Side-chain swaps in a nanobody against an SRPBCC protein

The target is an SRPBCC domain-containing protein from Terriglobales.

Target sequence: MGTATAPKAQQNLQVLEVVREVEIAASIDIVFETVLEQLGPMLSCGEDAPLLDMKLEAWPGGRWFRDLGNGAGHLWGHVQAIRPPELLELHGPMFMSAAATSHVQFRLQEVDGLTRLDFSHRAMGLIPLELQDGVDVNQGWTNYFAKLRGCVDKRLKP

Starting nanobody, numbered sequentially along the chain: QVQLVESGGGLVQAGGSLRLSCAASGSIDRFEAMGWYRQAPGKQRELVAAIARNGATHYGDFVKGRFTISRGNAKNTVYLQMNSLSVEDTAVYYCAAEPPSRGIYPQLYWGQGTQVTVSS

In silico complex, binder last:
């Protein structure tokens, strides 16, 4: 959240975009299930789980949020569309405490025994100054997909 | 630029107690949570305890009431009181701190670890 300078009758709206195309050597069902786990509780994946839980209610209109305990929390958004195992869309401010919003899409298809995952995150609005260059947002998704591959690998090695 | 410094590790006999401490310094004024992980040789790193900025606490299932996490009076300082220790608690204990969210997963800050060895 940036500091507004006075006088300001008009503020600049910002747009942010992260796009990924990822191939994962696993069935579409395994990858989709792992995507959901990685956006919510990290129960089956293991190491380096966040200190605070993230929760995802995987149905249309389900909440995507951080529960900080003692009646506090941060609503990241809601499930905009879900069609297992091919599509998940999320909508909301995510980690931004600002007059901004995001659309996040995971689209999966199975190609030659592999899963192709087409991903986008588009944000718009009064994006906090520290996030406007997209570096932290982009790095976060890089970390997400690296962890996703690790989680899938663990599922394939009993 | 964040630095986490742990202390309080060492050798203790089974049934004994240790108190670990961790202080964070650097450019981040407030963390959303701080806590401890542990890693025994050949095992995955696992969450031991976490305390959120608002005071809410969380523990790994293996803790079973034996450990208590608390905040110190000093800013960005946490303690882990470990009681009724057993050989299975032998591990390197790492302090971790979760910064305010700036992406899908916050990248945790880690201390260098402190060895806890429980002898029978």
């Amino acid at each position: 959240m940036g500091t507004a300078t006075a006088p300001k009758a008009q503020q600049n709206l910002q747009v942010l975009e992260v796009v990924r195309e990822v191939e994962i050597a696993a069935s579409i069902d395994i990858v989709f299930e792992t995507v959901l786990e990685q956006l919510g509780p990290m129960l089956s994946c293991g190491e380096d789980a966040p200190l605070l839980d993230m929760k995802l209610e995987a149905w249309p209109g389900g909440r995507w949020f951080r529960d900080l305990g003692n009646g506090a929390g941060h609503l990241w958004g809601h499930v905009q569309a879900i069609r297992p195992p091919e599509l998940l869309e999320l909508h909301g401010p995510m980690f931004m405490s600002a007059a901004a919003t995001s659309h996040v899409q995971f689209r999966l298809q199975e190609v030659d025994g592999l899963t192709r995952l087409d991903f986008s995150h588009r944000a718009m609005g009064l994006i906090p100054l520290e996030l406007q260059d997209g570096v932290d947002v982009n790095q976060g998704w890089t970390n997400y997909f690296a962890k996703l591959r690790g989680c899938v690998d663990k599922r394939l090695k009993p | 630029q964040v630095q986490l410094v742990e202390s309080g590790g060492g050798l203790v006999q089974a049934g004994g107690s240790l108190r670990l401490s961790c202080a964070a310094s650097g450019s981040i004024d407030r963390f959303e949570a701080m806590g401890w992980y542990r890693q025994a040789p050949g095992k995955q790193r696992e969450l031991v305890a976490a305390i959120a900025r608002n005071g809410a606490t969380h523990y790994g299932d293996f803790v079973k009431g034996r450990f208590t996490i608390s905040r110190g009076n000093a800013k960005n300082t946490v303690y882990l009181q470990m009681n009724s220790l057993s050989v299975e608690d032998t591990a390197v204990y790492y302090c971790a701190a979760e910064p305010p969210s700036r992406g899908i997963y916050p990248q945790l800050y880690w201390g260098q670890g402190t060895q806890v060895t429980v002898s029978s």

Every structure here is a computed model, and every binding outcome is a prediction rather than a measurement.

The first mutant changes the binder's A to M at position 33, E to D at 98, R to Y at 102 and Y to V at 105. A33 and E98 lie against target L51 and L52, E98 and R102 form salt bridges with target R66 and D136 respectively, and Y105 touches target Q38, P50 and Y144. Together, the swaps sharply lower predicted affinity. The model cannot place this binder reliably, so no contacts explain the loss. The starting design remains the reference, the best so far.

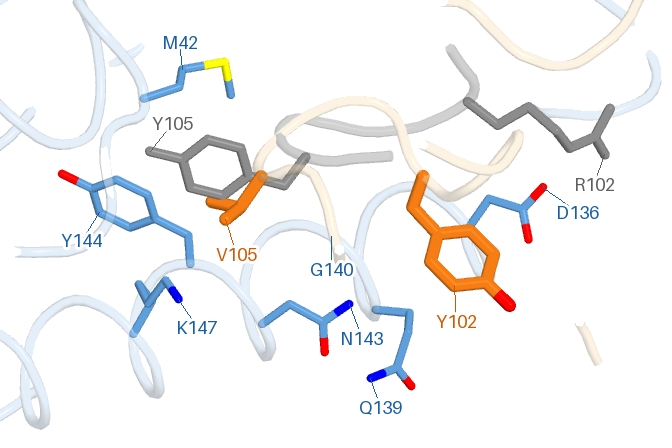
Y to V at 105 and R to Y at 102, with old side chains gray, new ones orange, and target residues including D136 and Y144 blue. Each close-up shows one of several predicted models, with close polar atoms joined by dashes; the text follows the consensus of the predictions, so the two can differ.

Next come G to F at position 35, S to H at 101, R to F at 102 and L to Y at 108. G35 grazes target L51 and L108 rests on it, while S101 hydrogen-bonds to target R66 and R102 pairs with target D136. This form is predicted to grip the target far less tightly. With no trustworthy pose, no single swap can be blamed, and none is kept.

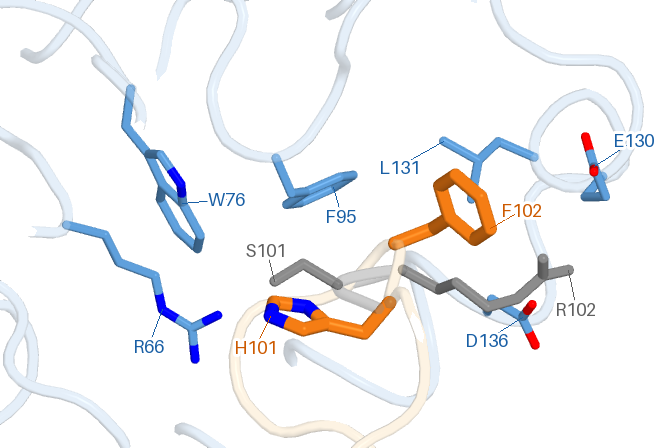
R to F at 102 and S to H at 101, with target R66, F95 and D136.

E to N at position 98 replaces a CDR3 glutamate that pairs with target R66 and hydrogen-bonds to the backbone of target L51 and L52. The prediction marks it as roughly affinity-neutral. N98 keeps only the packing against L51, which suggests that the glutamate's polar contacts bring little net gain. The reference keeps E98.

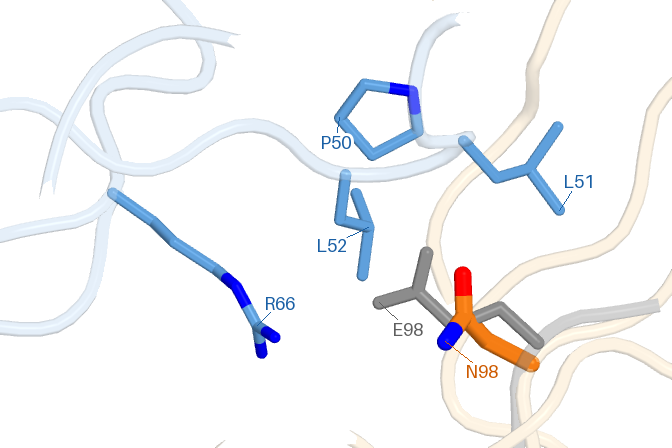
E to N at 98, with target L51, L52 and R66.

L to Y at position 108, now alone, replaces the CDR3 leucine resting on target L51. Per the model, it probably enhances recognition of the target. The tyrosine preserves that packing and adds a hydrogen bond to the L51 backbone, while the binder's Y37 and R45 settle against target D48. A ring with a hydroxyl seems to suit a loop offering both a greasy side chain and accessible backbone. This mutant becomes the reference.

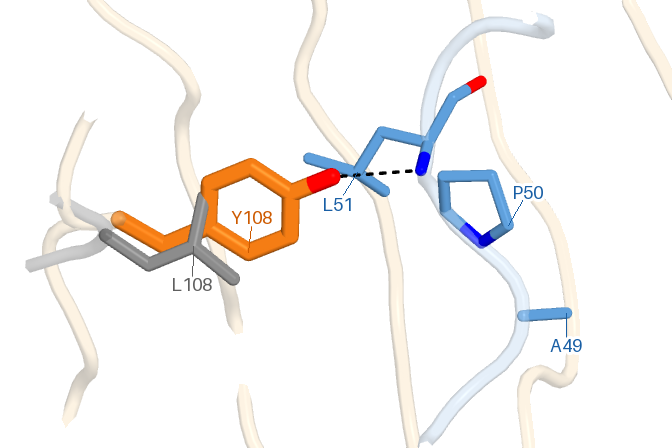
L to Y at 108, with target A49, P50 and L51.

H to A at position 58 trims a CDR2 histidine that only brushes target P50 and L51. For predicted binding, the swap is about neutral. The alanine makes no persistent contact, and there was apparently little to lose. H58 stays.

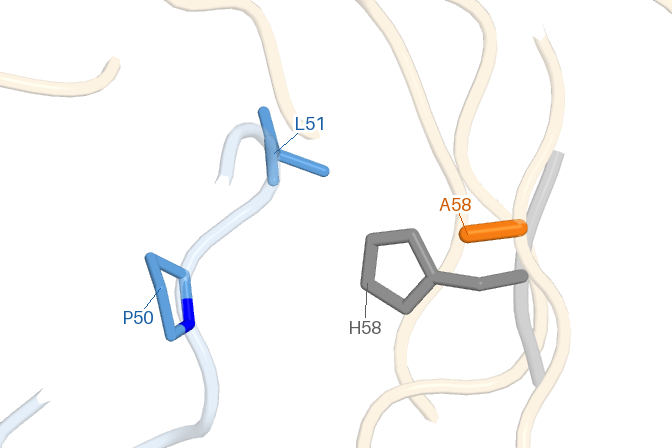
H to A at 58, with target P50 and L51.

The next mutant pairs S to P at position 101 with G to N at 103. In the current reference, S101 leans on target F95, and G103 skims target W76, F95 and D136. The change increases the binder's predicted affinity. P101 stays on F95, while N103 hydrogen-bonds to the backbone of target D136 and packs against it and G140. The new hold on this helix makes N103 the likelier contributor, though the pair does not prove it. Both swaps enter the reference.

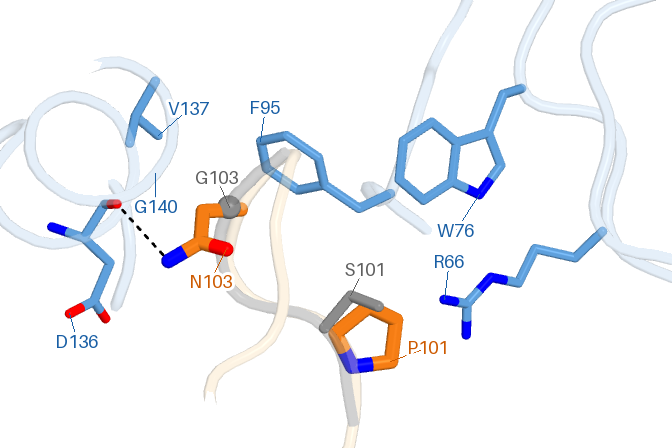
G to N at 103 and S to P at 101, with target F95, D136 and G140.

Now take A to I at position 52, N to T at 54, A to M at 96 and E to Y at 98. A52 lightly touches target L52 and L68, N54 bonds to the backbone of target G69, A96 grazes target L51, and E98 pairs with target R66. In the model, this combination lowers affinity greatly. I52 and Y98 pack against target L68 and R66 respectively, but T54 and M96 find no lasting partner, and binder A33 leaves target L51 and L52. The added bulk may unseat that loop. The reference stands.

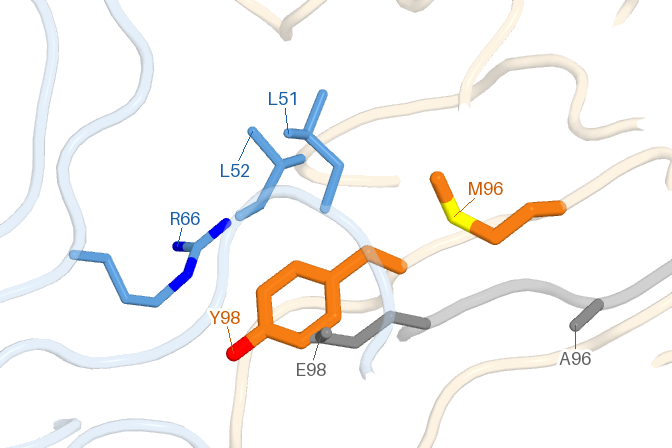
E to Y at 98 and A to M at 96, with target L51, L52 and R66.

A to R at position 56 comes with Y to K at 108. A56 just reaches target L68, while Y108 holds target L51 by packing and a backbone hydrogen bond. This form is expected to grip less tightly. R56 only brushes target L68 and G69, and K108 keeps the packing but loses the bond. That loss is a plausible cause, although the arginine may contribute. Neither is kept.

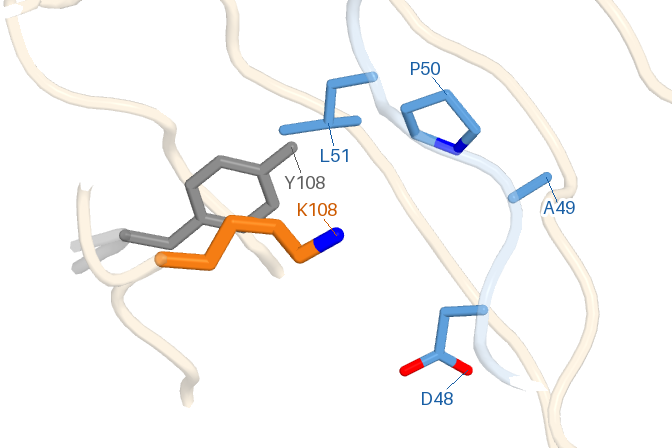
Y to K at 108, with target D48, A49, P50 and L51.

N to G at position 103 and Y to L at 108 restore two starting residues, replacing side chains bonded to the backbone of target D136 and L51 respectively. The pair comes out as affinity-reducing in the prediction. Both bonds vanish, leaving G103 in faint contact and L108 simply resting on L51. This fits the idea that bonds to the target's backbone matter here, without separating their contributions. The reference keeps N103 and Y108.

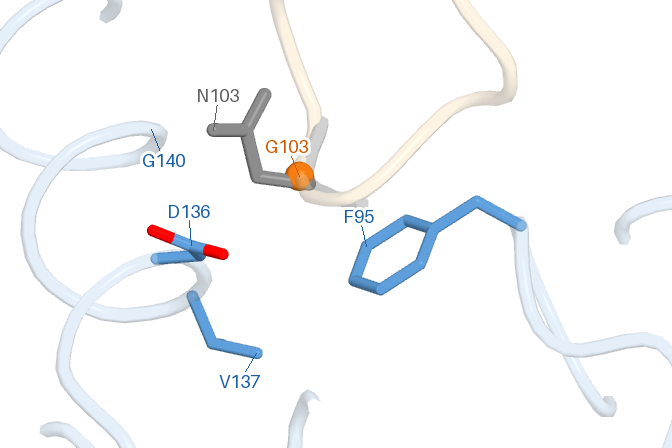
N to G at 103, with target F95, D136, V137 and G140.

Another mutant combines P to S at position 101 with Q to R at 107. P101 sits on target F95, and Q107 grazes target N143. According to the model, recognition probably stays about the same. S101 still touches F95 and R107 hydrogen-bonds to N143, while binder H58 loses a bond to the backbone of target L51. The proline looks dispensable, unless the arginine compensates for its loss. The reference is unchanged.

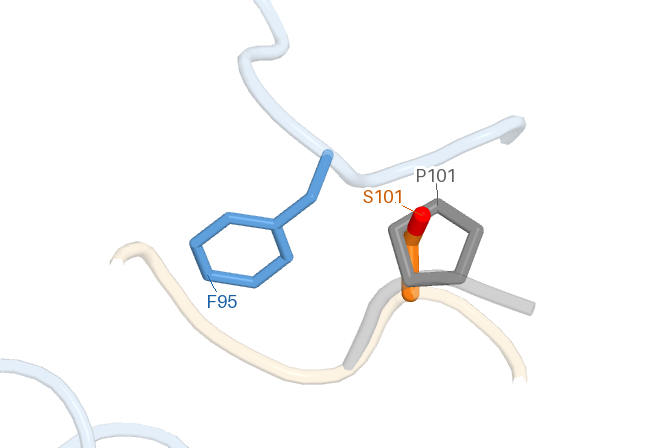
P to S at 101, with target F95.

Next are A to Q at position 52, H to W at 58, E to K at 98 and Q to T at 107. H58 bonds to the backbone of target L51 and E98 pairs with target R66, whereas A52 and Q107 make only glancing contacts. For predicted binding, the set is strongly detrimental. W58 lies on target P50, K98 lies on target L51 and L52, and Q52 and T107 remain marginal. The bonds from binder H58 and Y37 to the L51 backbone are gone. Crowding of the loop or a positive charge near R66 could be responsible, even though binder E32 takes over the salt bridge. All four are dropped.

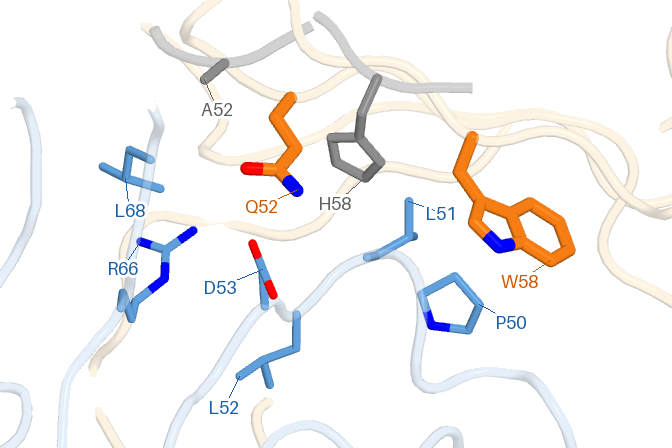
A to Q at 52 and H to W at 58, with target P50, L51, D53 and L68.

G to S at position 35 and Y to I at 108 both concern target L51, which G35 skims and Y108 holds. The change greatly decreases the binder's computed affinity. S35 has no stable contact, I108 shifts to target P50, and the framework's Y37, R45 and L47 lose contacts with target D48 and A49. The loop appears to sit differently, through loss of the tyrosine, a new side chain at 35, or both. The reference stays.

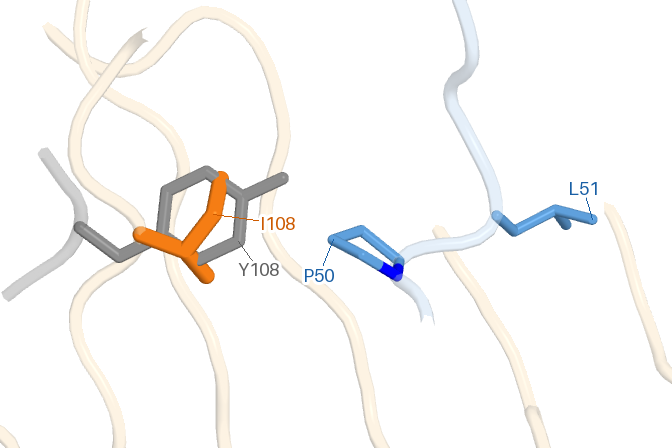
Y to I at 108, with target P50 and L51.

The following mutant carries R to N at position 53, A to N at 56, P to G at 99 and Y to N at 105. R53 and P99 have no regular partner on the target, A56 brushes target L68, and Y105 now lies against target N143 and K147. These swaps raise predicted affinity. N56 hydrogen-bonds to target N70 and the L68 backbone, and N105 to the backbone of target G140, while N53 hardly reaches L68 and G99 stays out of contact. The new bonds plausibly outweigh some lost packing, but no swap can be credited alone. All four join the reference.

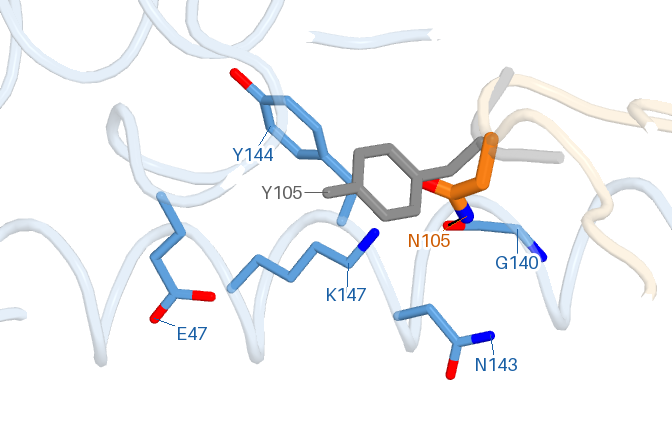
Y to N at 105, with target G140, N143, Y144 and K147.

N to T at position 103 replaces the asparagine that bonds to the backbone of target D136 and rests on G140. The threonine form is predicted to grip far less tightly. T103 makes only slight contacts, binder R102 comes off D136, and binder N105 loses its bond to G140. Threonine is polar too, but its shorter, branched side chain probably cannot make the bond that steadies this stretch of CDR3. N103 is retained.

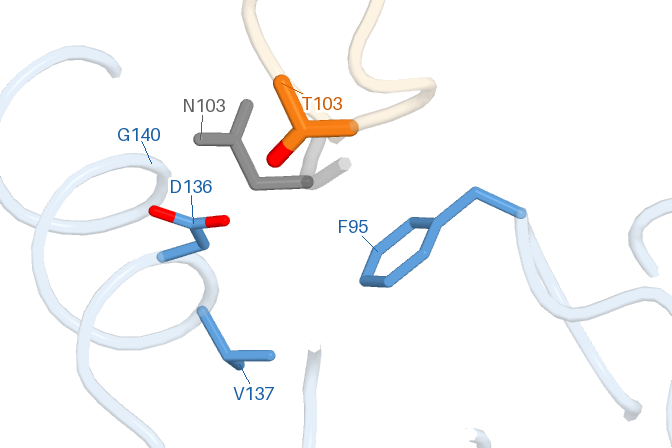
N to T at 103, with target F95, D136, V137 and G140.

N to D at position 105 puts a carboxylate in place of the amide bonded to the backbone of target G140. The model rates this as essentially affinity-neutral. D105 gives up that bond but packs against target G140 and N143, hydrogen-bonds to N143 and forms a salt bridge with target K147. It looks like an even trade, and the reference keeps N105.

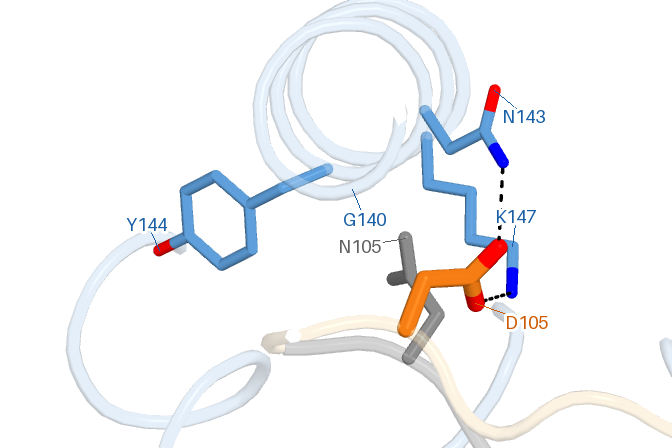
N to D at 105, with target G140, N143, Y144 and K147.

A to M at position 96, on its own, lengthens a side chain that only grazes target L51. Per the model, it probably impairs recognition. M96 does pack against L51, but binder Y108 loses both its packing and its hydrogen bond there, and binder Y37 leaves target D48. The methionine seems to displace a more useful partner, so A96 stays.

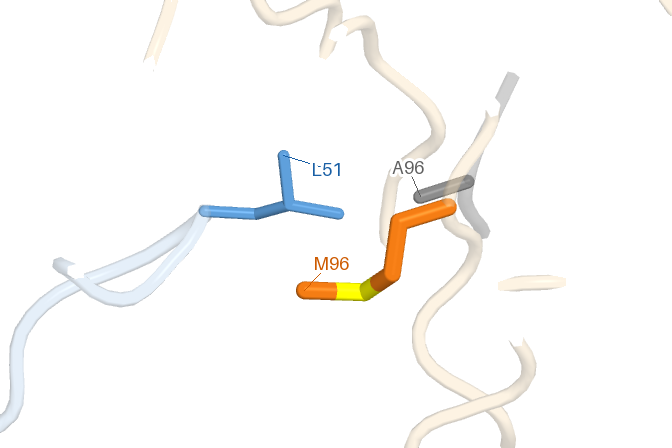
A to M at 96, with target L51.

The best design overall is the reference carrying N53, N56, G99, P101, N103, N105 and Y108. It is predicted to bind far better than the start, and its interface is modelled with confidence.

Final sequence: QVQLVESGGGLVQAGGSLRLSCAASGSIDRFEAMGWYRQAPGKQRELVAAIANNGNTHYGDFVKGRFTISRGNAKNTVYLQMNSLSVEDTAVYYCAAEGPPRNINPQYYWGQGTQVTVSS

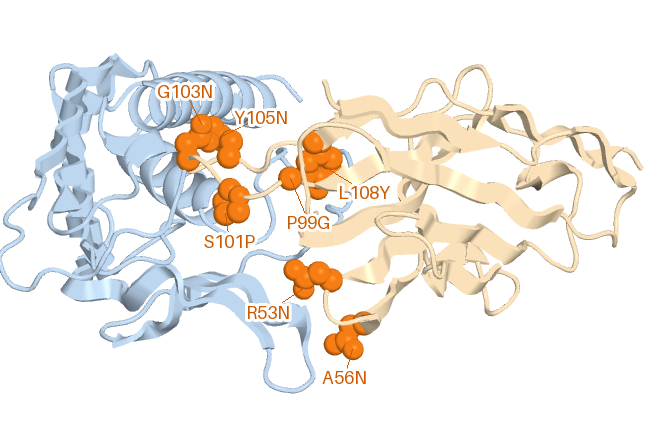
The final complex, with the target pale blue, the binder pale orange and the side chains that differ from the start as orange spheres.

The predictions favor a binder that holds the target's loop from D48 to L52 and its helix around D136 and G140, with hydrogen bonds to the backbone of each. At the loop, they favor tyrosine at binder position 108, supported by Y37, R45 and L47 and by small residues at 33, 35, 50 and 96, although only 96 among these small residues is tested alone. At the helix, they favor asparagine at 103, beside the unvaried I104, which nestles against target W64, W76, G140 and W141. Position 105 takes asparagine or aspartate, and asparagine at 56 adds bonds to target L68 and N70 as part of a favorable group.

The models tolerate asparagine at 98, alanine at 58, and serine at 101 together with arginine at 107. They argue against threonine at 103, methionine at 96, combinations that remove Y108, and several bulkier side chains introduced at once around the target's loop. An added contact seems to help only when the main existing ones survive it.